# Antibody Fv designs against a NepR domain protein

The target is an anti-sigma factor NepR domain-containing protein from Pseudomonadota: MGQIDPHVYIQQVARRMADPAALQDRKEIETMLDEVEYLYDILDPEMQDGVEQLIAQLRARLEKAV

Starting Fv, with VH and VL each numbered sequentially: VH: EVQLVESGGGLVQPGGSLRLSCAASGFTFGDYYMHWVRQSPGKGLEWVARITVPEGTPRYADSVKGRFTISADTSKNTAYLQMNSLRAEDTAIYYCSRTDILRPGALDYWGQGTLVTVSS VL: DIQMTQSPILLSASVGDRVTITCRASQDIRRYLAWYQQRTNGSPRLLIYSATKLQSGVPSRFSGSRSGTDFTLTISSLQPEDIADYYCQQDKGDPWTFGAGTKVEIK

Predicted structure:
């Protein structure tokens, strides 16, 4: 994880979010959210708006999980 | 024009019940989660509960779990807080507020509040 | 629960002064922090969300910053209408929690 290109990781998360069958486990969503938030802090400002949208989507999926 | 109008506050004895309403207008109700936040001199601002719309998934502060129930009626654009087994410590101004699903964590509009007094 | 420790409790300043209010989280909360203004007899009003982002309609003299678990609200040039109580709030974990508030007044 820490050895992967942050941009590649963000793209992988986005692809998993686009698949309604993927990423249903609450702990997995929480872990992914923590990782994306960490990457947000170190990414260039031009990338941050797109990552913010992804963070909001992850948080919304987590809120709806029982 | 966004409006959140709370109602249902009043004076009630310990152990009593009240139902608060929050009538919402001026925005798409399903784009927001609804919250109750209370304010008292002793405890300041205290988040009480939130509910997702339209799914209706609630979350509560530990201090109110089992006593309070948050709900929402999307056909009426209204959120509710049913408060049972009221205690003196529940005395507060109760605000209705909202969060944009796309900007989670930000309570971006607050009603004017409704006063709940729990006293013998 | 995540505790939000806010300081100072009371801040007296002159019009035009730079004012700084701080808030410390008891644990890491990422960027999950908001600042609110509450005038006498009014409801809270969102100023800053996600630690640093200015809410629409809020004057640009307000800004937020983060260093680790320490968060700062700054008013670059205090105006008479900025007399109010100010609160920080975290949304990292349930229950969401607020600081105890900072009262800002003109001396």
């Amino acid at each position: 994880m820490g050895q992967i290109d942050p941009h590649v990781y963000i793209q992988q998360v986005a692809r998993r979010m686009a698949d309604p069958a993927a990423l249903q486990d609450r702990k997995e969503i929480e872990t992914m959210l923590d990782e994306v938030e960490y990457l947000y802090d170190i990414l260039d400002p031009e990338m941050q708006d797109g990552v913010e949208q992804l963070i909001a989507q992850l948080r919304a999926r987590l809120e709806k999980a029982v | 024009e966004v409006q959140l109008v709370e109602s249902g506050g009043g004076l009630v004895q310990p152990g009593g019940s009240l139902r608060l309403s929050c009538a919402a207008s001026g925005f798409t109700f399903g784009d927001y989660y609804m919250h109750w936040v209370r304010q008292s001199p002793g405890k300041g601002l205290e988040w009480v509960a939130r509910i997702t719309v339209p799914e209706g998934t609630p979350r509560y502060a530990d201090s109110v779990k089992g006593r309070f129930t948050i709900s929402a009626d999307t056909s009426k654009n209204t959120a509710y807080l049913q408060m049972n087994s009221l205690r003196a410590e529940d005395t507060a101004i109760y605000y209705c507020s909202r969060t944009d699903i796309l900007r989670p964590g930000a309570l971006d509009y607050w009603g004017q509040g409704t006063l709940v007094t729990v006293s013998s | 629960d995540i505790q939000m420790t806010q300081s100072p409790i009371l801040l007296s300043a002159s019009v035009g002064d730079r004012v700084t209010i701080t808030c410390r989280a008891s644990q890491d909360i990422r960027r999950y922090l908001a600042w609110y203004q509450q005038r006498t007899n009014g409801s809270p009003r969102l100023l800053i969300y996600s630690a640093t982002k200015l809410q629409s309609g809020v004057p640009s003299r307000f800004s937020g910053s983060r260093s680790g678990t320490d968060f700062t609200l700054t008013i670059s040039s205090l105006q008479p209408e900025d007399i109010a109580d100010y609160y920080c709030q975290q949304d990292k974990g349930d229950p969401w929690t607020f600081g105890a508030g900072t009262k800002v007044e003109i001396k």

All structures and binding effects described here are predicted by a model, not measured in a laboratory.

## Design 1: VH P104I

VH P104, in CDR-H3, rests against target A56 and R59. With isoleucine here, the design ranks about level, so the starting Fv remains the current lead. The new residue touches target R59, A60 and E63, and its backbone hydrogen-bonds to that arginine. Losing target A56 and proline's rigidity may offset these gains.

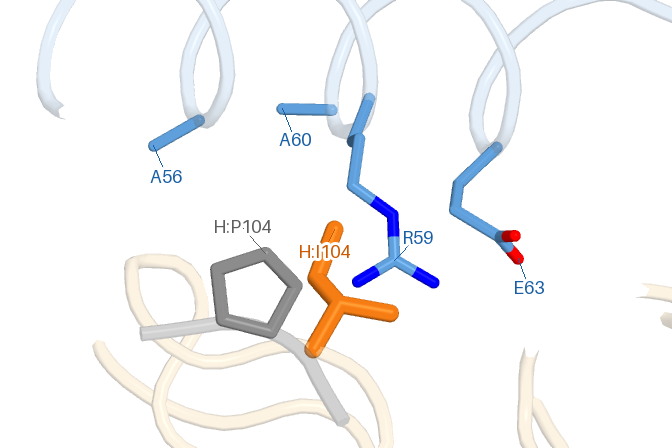
VH P104I, with the old side chain gray, the new one orange, and target A56, R59, A60 and E63 blue. Here and below, any dashes link polar atoms that lie close in one sampled model; the text goes by what most predictions agree on, which may be fewer bonds.

## Design 2: VL Y32R

In CDR-L1, VL Y32 hydrogen-bonds to target E37 and lies against both it and target R59. Arginine is predicted to stabilize the complex and enters the current lead. It forms a salt bridge with target E37 and reaches L33, which probably outweighs sitting near the positive target R59. Nearby, VL R31 switches its salt bridge from target E37 to D41.

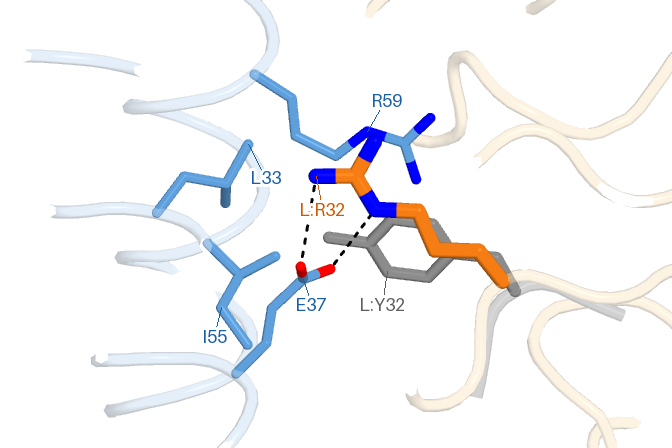
VL Y32R with target L33, E37, I55 and R59.

## Design 3: VL R32H

Histidine replaces VL R32, the new partner of target E37. The design ranks far lower and is dropped. No reliable binding pose emerges; histidine, shorter and mostly neutral, probably cannot maintain the salt bridge.

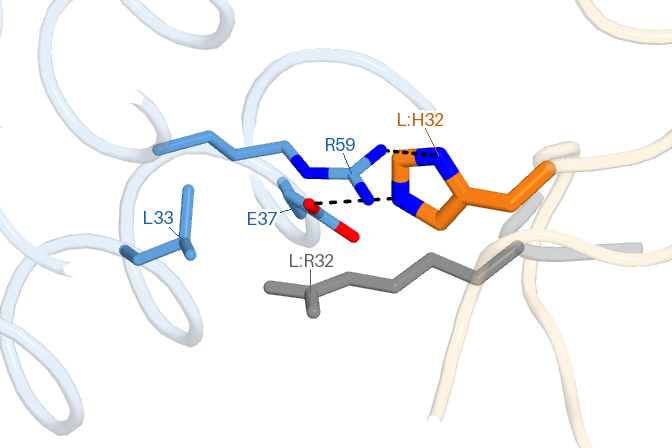
VL R32H beside target L33, E37 and R59.

## Design 4: VH R59G

VH R59, in CDR-H2, hydrogen-bonds to the backbone of target A65 while lying near the like charge of target R26. Glycine is far inferior by the score, so arginine stays. The model cannot place this Fv confidently, suggesting that the backbone contact matters more than any repulsion. Glycine may also loosen the local fold.

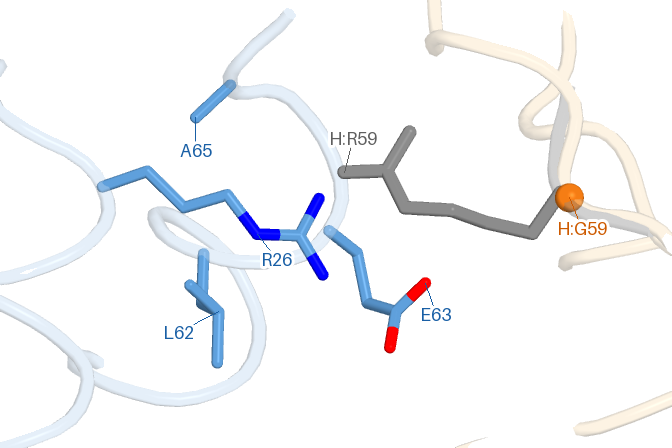
VH R59G laid onto the earlier pose, with target R26, L62, E63 and A65.

## Design 5: VH R50G

Also in CDR-H2, VH R50 presses against target E63 and pairs with its charge. Removing the side chain is predicted to destabilize the complex greatly, and the change is discarded. The pose becomes uncertain, as might be expected if this salt bridge is an anchor.

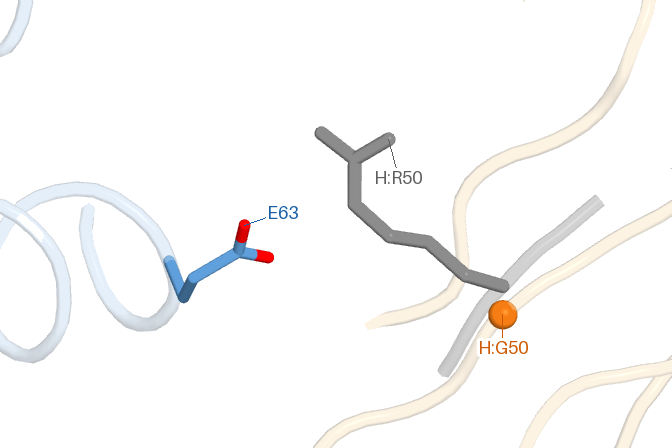
VH R50G next to target E63.

## Design 6: VL R30H

In the current lead, VL R30 of CDR-L1 forms a salt bridge with target D34 and touches target E37 and Y38. Histidine ranks higher and is carried forward. It hydrogen-bonds to target D34 and still meets E37. These contacts alone do not explain the gain, though histidine may ease charge crowding among three consecutive arginines.

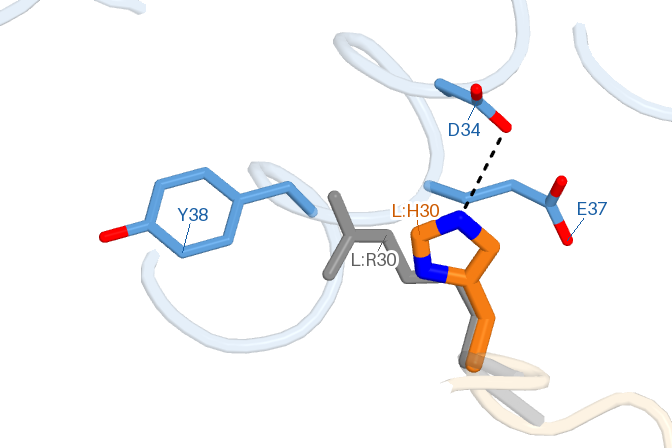
VL R30H with target D34, E37 and Y38.

## Design 7: VL H30D

Aspartate takes the place of VL H30, opposite target D34 and E37. By the score it is far inferior, and histidine remains. The prediction settles on no dependable pose, plausibly because the added carboxylate repels both target acids.

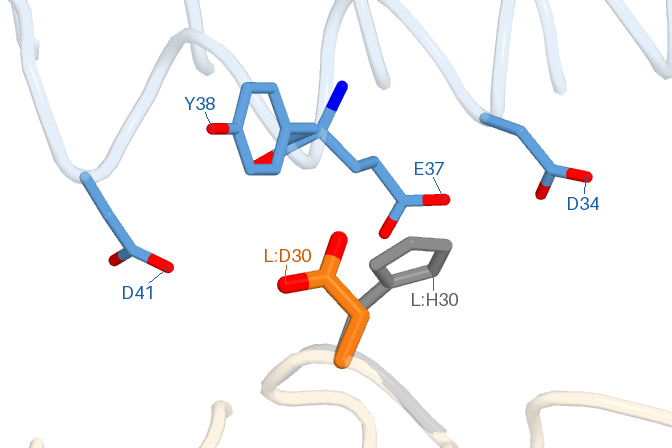
VL H30D laid onto the earlier pose, with target D34, E37, Y38 and D41.

## Design 8: VH R59G

This change recurs on the updated lead, where VH R59 bonds to the backbone of target L62, still near target R26. It ranks far lower and is set aside. Placement is again uncertain, supporting a role for arginine in holding the target's backbone.

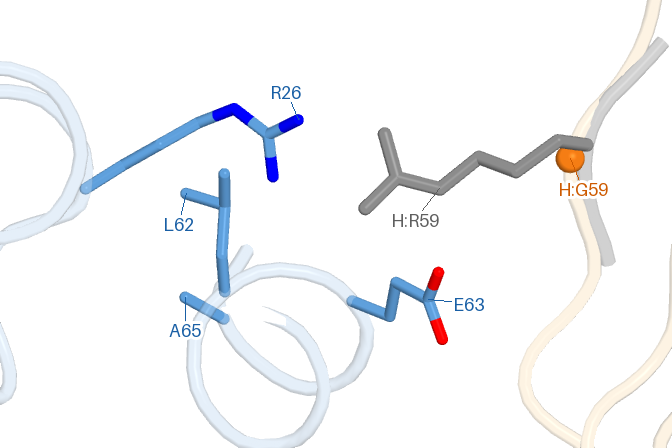
VH R59G among target R26, L62, E63 and A65.

## Design 9: VL R32D

Aspartate reverses the charge of VL R32, which pairs with target E37 and leans on target R59. The change is predicted to destabilize the complex severely, leaving the current lead intact. No trustworthy pose results; attraction to target E37 has presumably become repulsion.

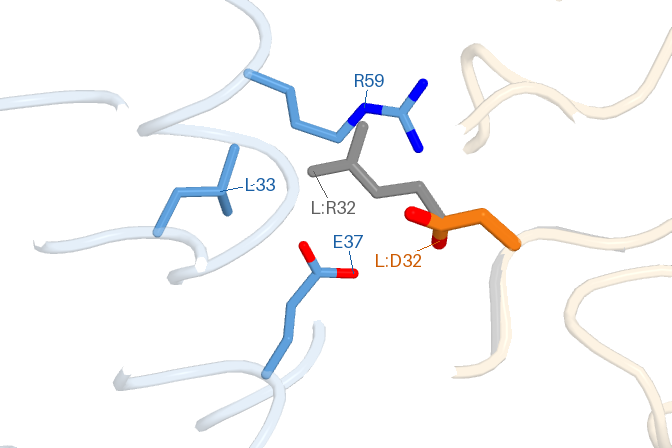
VL R32D laid onto the earlier pose, with target L33, E37 and R59.

## Design 10: VH Y33I

VH Y33, in CDR-H1, sits against target E63. Isoleucine is superior by the score and joins the current lead. It keeps that contact, while VH T57 gains packing against target K64, and VH I101 against target A60 and K64. The smaller side chain probably lets the neighboring loops settle closer.

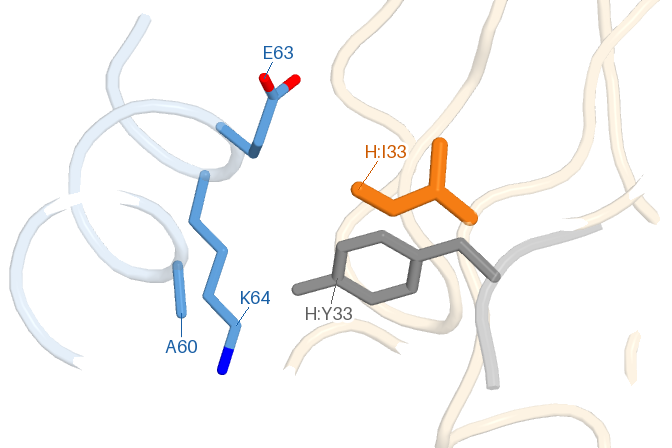
VH Y33I with target A60, E63 and K64.

## Design 11: VH R59D

VH R59 now hydrogen-bonds to the backbone at target L62 and A65, close to target R26. Aspartate ranks far lower and is not kept. The binding geometry is unresolved. Although its charge complements target R26, aspartate lacks arginine's reach and hydrogen-bond donors, which likely matter more.

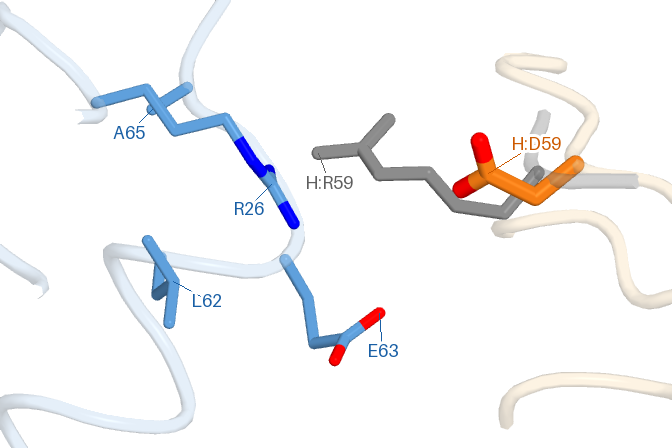
VH R59D near target R26, L62, E63 and A65.

## Design 12: VH T57D

In CDR-H2, VH T57 touches target K64 and hydrogen-bonds to its backbone. The aspartate design is far inferior by the score, so threonine stays. VH D57 forms a salt bridge with target R26 instead, and VH R59 loses both backbone bonds. One new charge pair apparently cannot replace this grip on the target's C-terminal end.

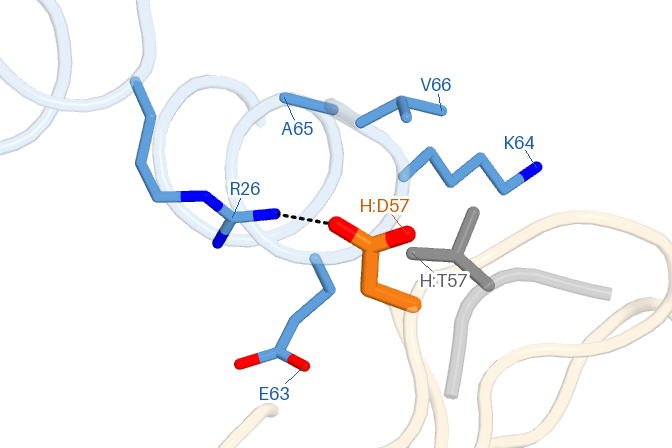
VH T57D with target R26, E63, K64, A65 and V66.

## Design 13: VH I101V

VH I101, in CDR-H3, fits against target A60 and K64. Valine ranks lower, and the current lead stands. One carbon smaller, it only grazes target A56, A60 and K64, suggesting that isoleucine's length is needed to fill the space.

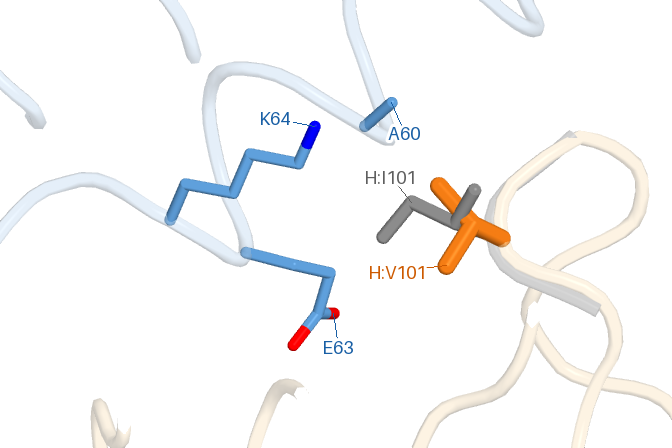
VH I101V beside target A60, E63 and K64.

## Design 14: VL R32A

Alanine truncates VL R32, which contacts target L33 and R59 and pairs with target E37. This is predicted to destabilize the complex sharply and is not retained. Alanine merely brushes target R59, and VL H30 loses its bond to target D34. VL K92 picks up target E37 and VL D91 adds a backbone hydrogen bond to target R59, but these seem poor substitutes for arginine's combined charge and packing.

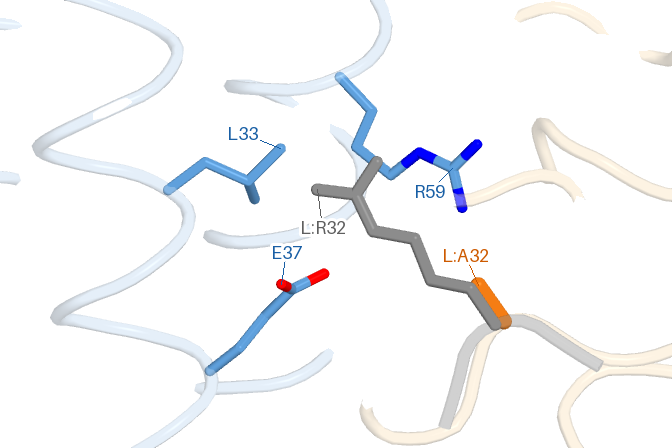
VL R32A with target L33, E37 and R59.

## Design 15: VH T99S

VH T99, in CDR-H3, makes no consistent contact with the target. The serine design ranks higher and becomes the current lead. Serine has no lasting contact either, but VH L102 now meets target A56 and VH P104 meets target E63, while VH I101 leaves target K64. The benefit is probably indirect, through a shift in the loop.

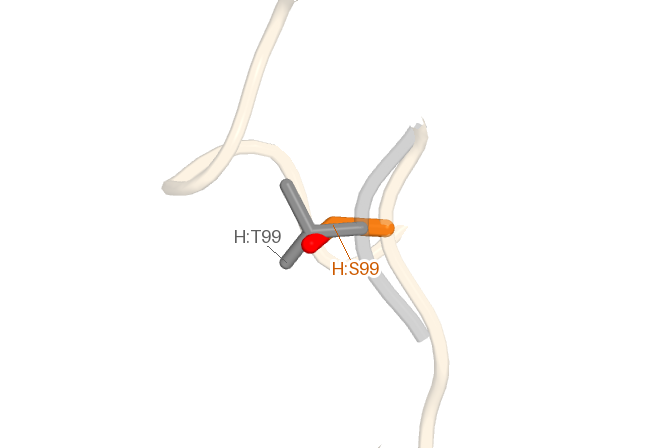
VH T99S, with no target residue close enough to draw.

## Design 16: VH I33Y

Tyrosine returns in place of VH I33, which touches target E63. The reversion ranks far lower, so isoleucine is retained. Tyrosine keeps the contact, but VH T57 and I101 lose packing against target K64 and A60, respectively, and VH R59 loses its bond to target L62. The bulky ring likely holds its neighbors away.

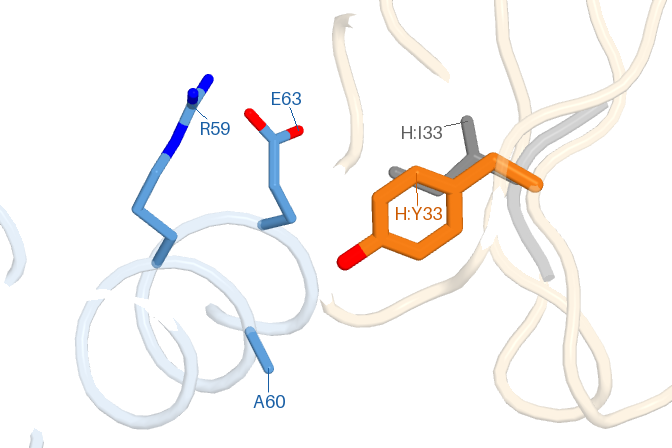
VH I33Y near target R59, A60 and E63.

## Design 17: VH E55W

VH E55, in CDR-H2, lies along target K64 and forms a salt bridge with it. Tryptophan is inferior by the score and is left out. It still touches the lysine, but the charge pair disappears, as does VH I101's contact with target E63. These losses seem to outweigh new bonds from VL D91 to target R59 and from VL D94 to target R26.

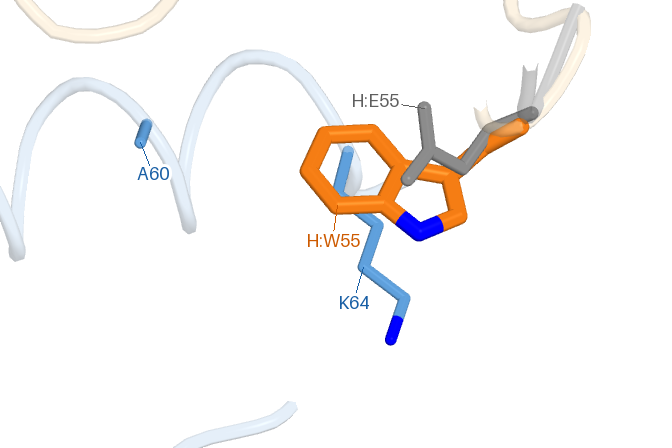
VH E55W with target A60 and K64.

## Combined changes: VL Y32R, VL R30H, VH Y33I and VH T99S

Design 15 is the best overall. It carries these four changes, ranks far higher than the starting Fv and has a confidently predicted interface.

Its sequence: VH: EVQLVESGGGLVQPGGSLRLSCAASGFTFGDYIMHWVRQSPGKGLEWVARITVPEGTPRYADSVKGRFTISADTSKNTAYLQMNSLRAEDTAIYYCSRSDILRPGALDYWGQGTLVTVSS VL: DIQMTQSPILLSASVGDRVTITCRASQDIHRRLAWYQQRTNGSPRLLIYSATKLQSGVPSRFSGSRSGTDFTLTISSLQPEDIADYYCQQDKGDPWTFGAGTKVEIK

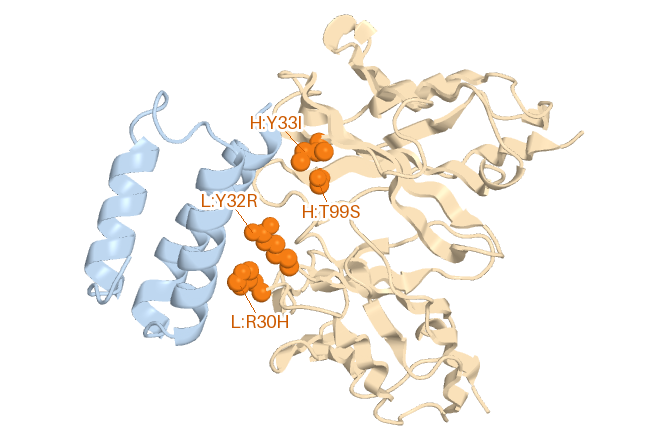
The final complex, with the target pale blue, the Fv pale orange and the changed side chains as orange spheres.

## What the predictions favor

Along the target's acidic stretch, the predictions favor positive or hydrogen-bonding VL side chains: arginine at VL 32 for target E37, and histidine over arginine at VL 30 for target D34. Untested supporting salt bridges link VL R31 and R66 to target D41, VL K92 to target D34, VL K53 to target E52, and VL D91 to target R59.

At the target's C-terminal end, they favor VH R50 opposite target E63, VH E55 opposite target K64, and hydrogen bonds from VH T57 and R59 to the target's backbone. Modelled packing is best with isoleucine at VH 33 and 101, apparently helped by serine at VH 99.

Changes to avoid, according to the predictions, are aspartate at VL 30, VL 32, VH 57 or VH 59; shortening VL R32, VH R50, VH R59 or VH I101; and bulky aromatics at VH 33 or 55. A nearby like charge is a poor reason to remove an arginine here, since every replacement tried for VL R32 or VH R59 ranks far lower.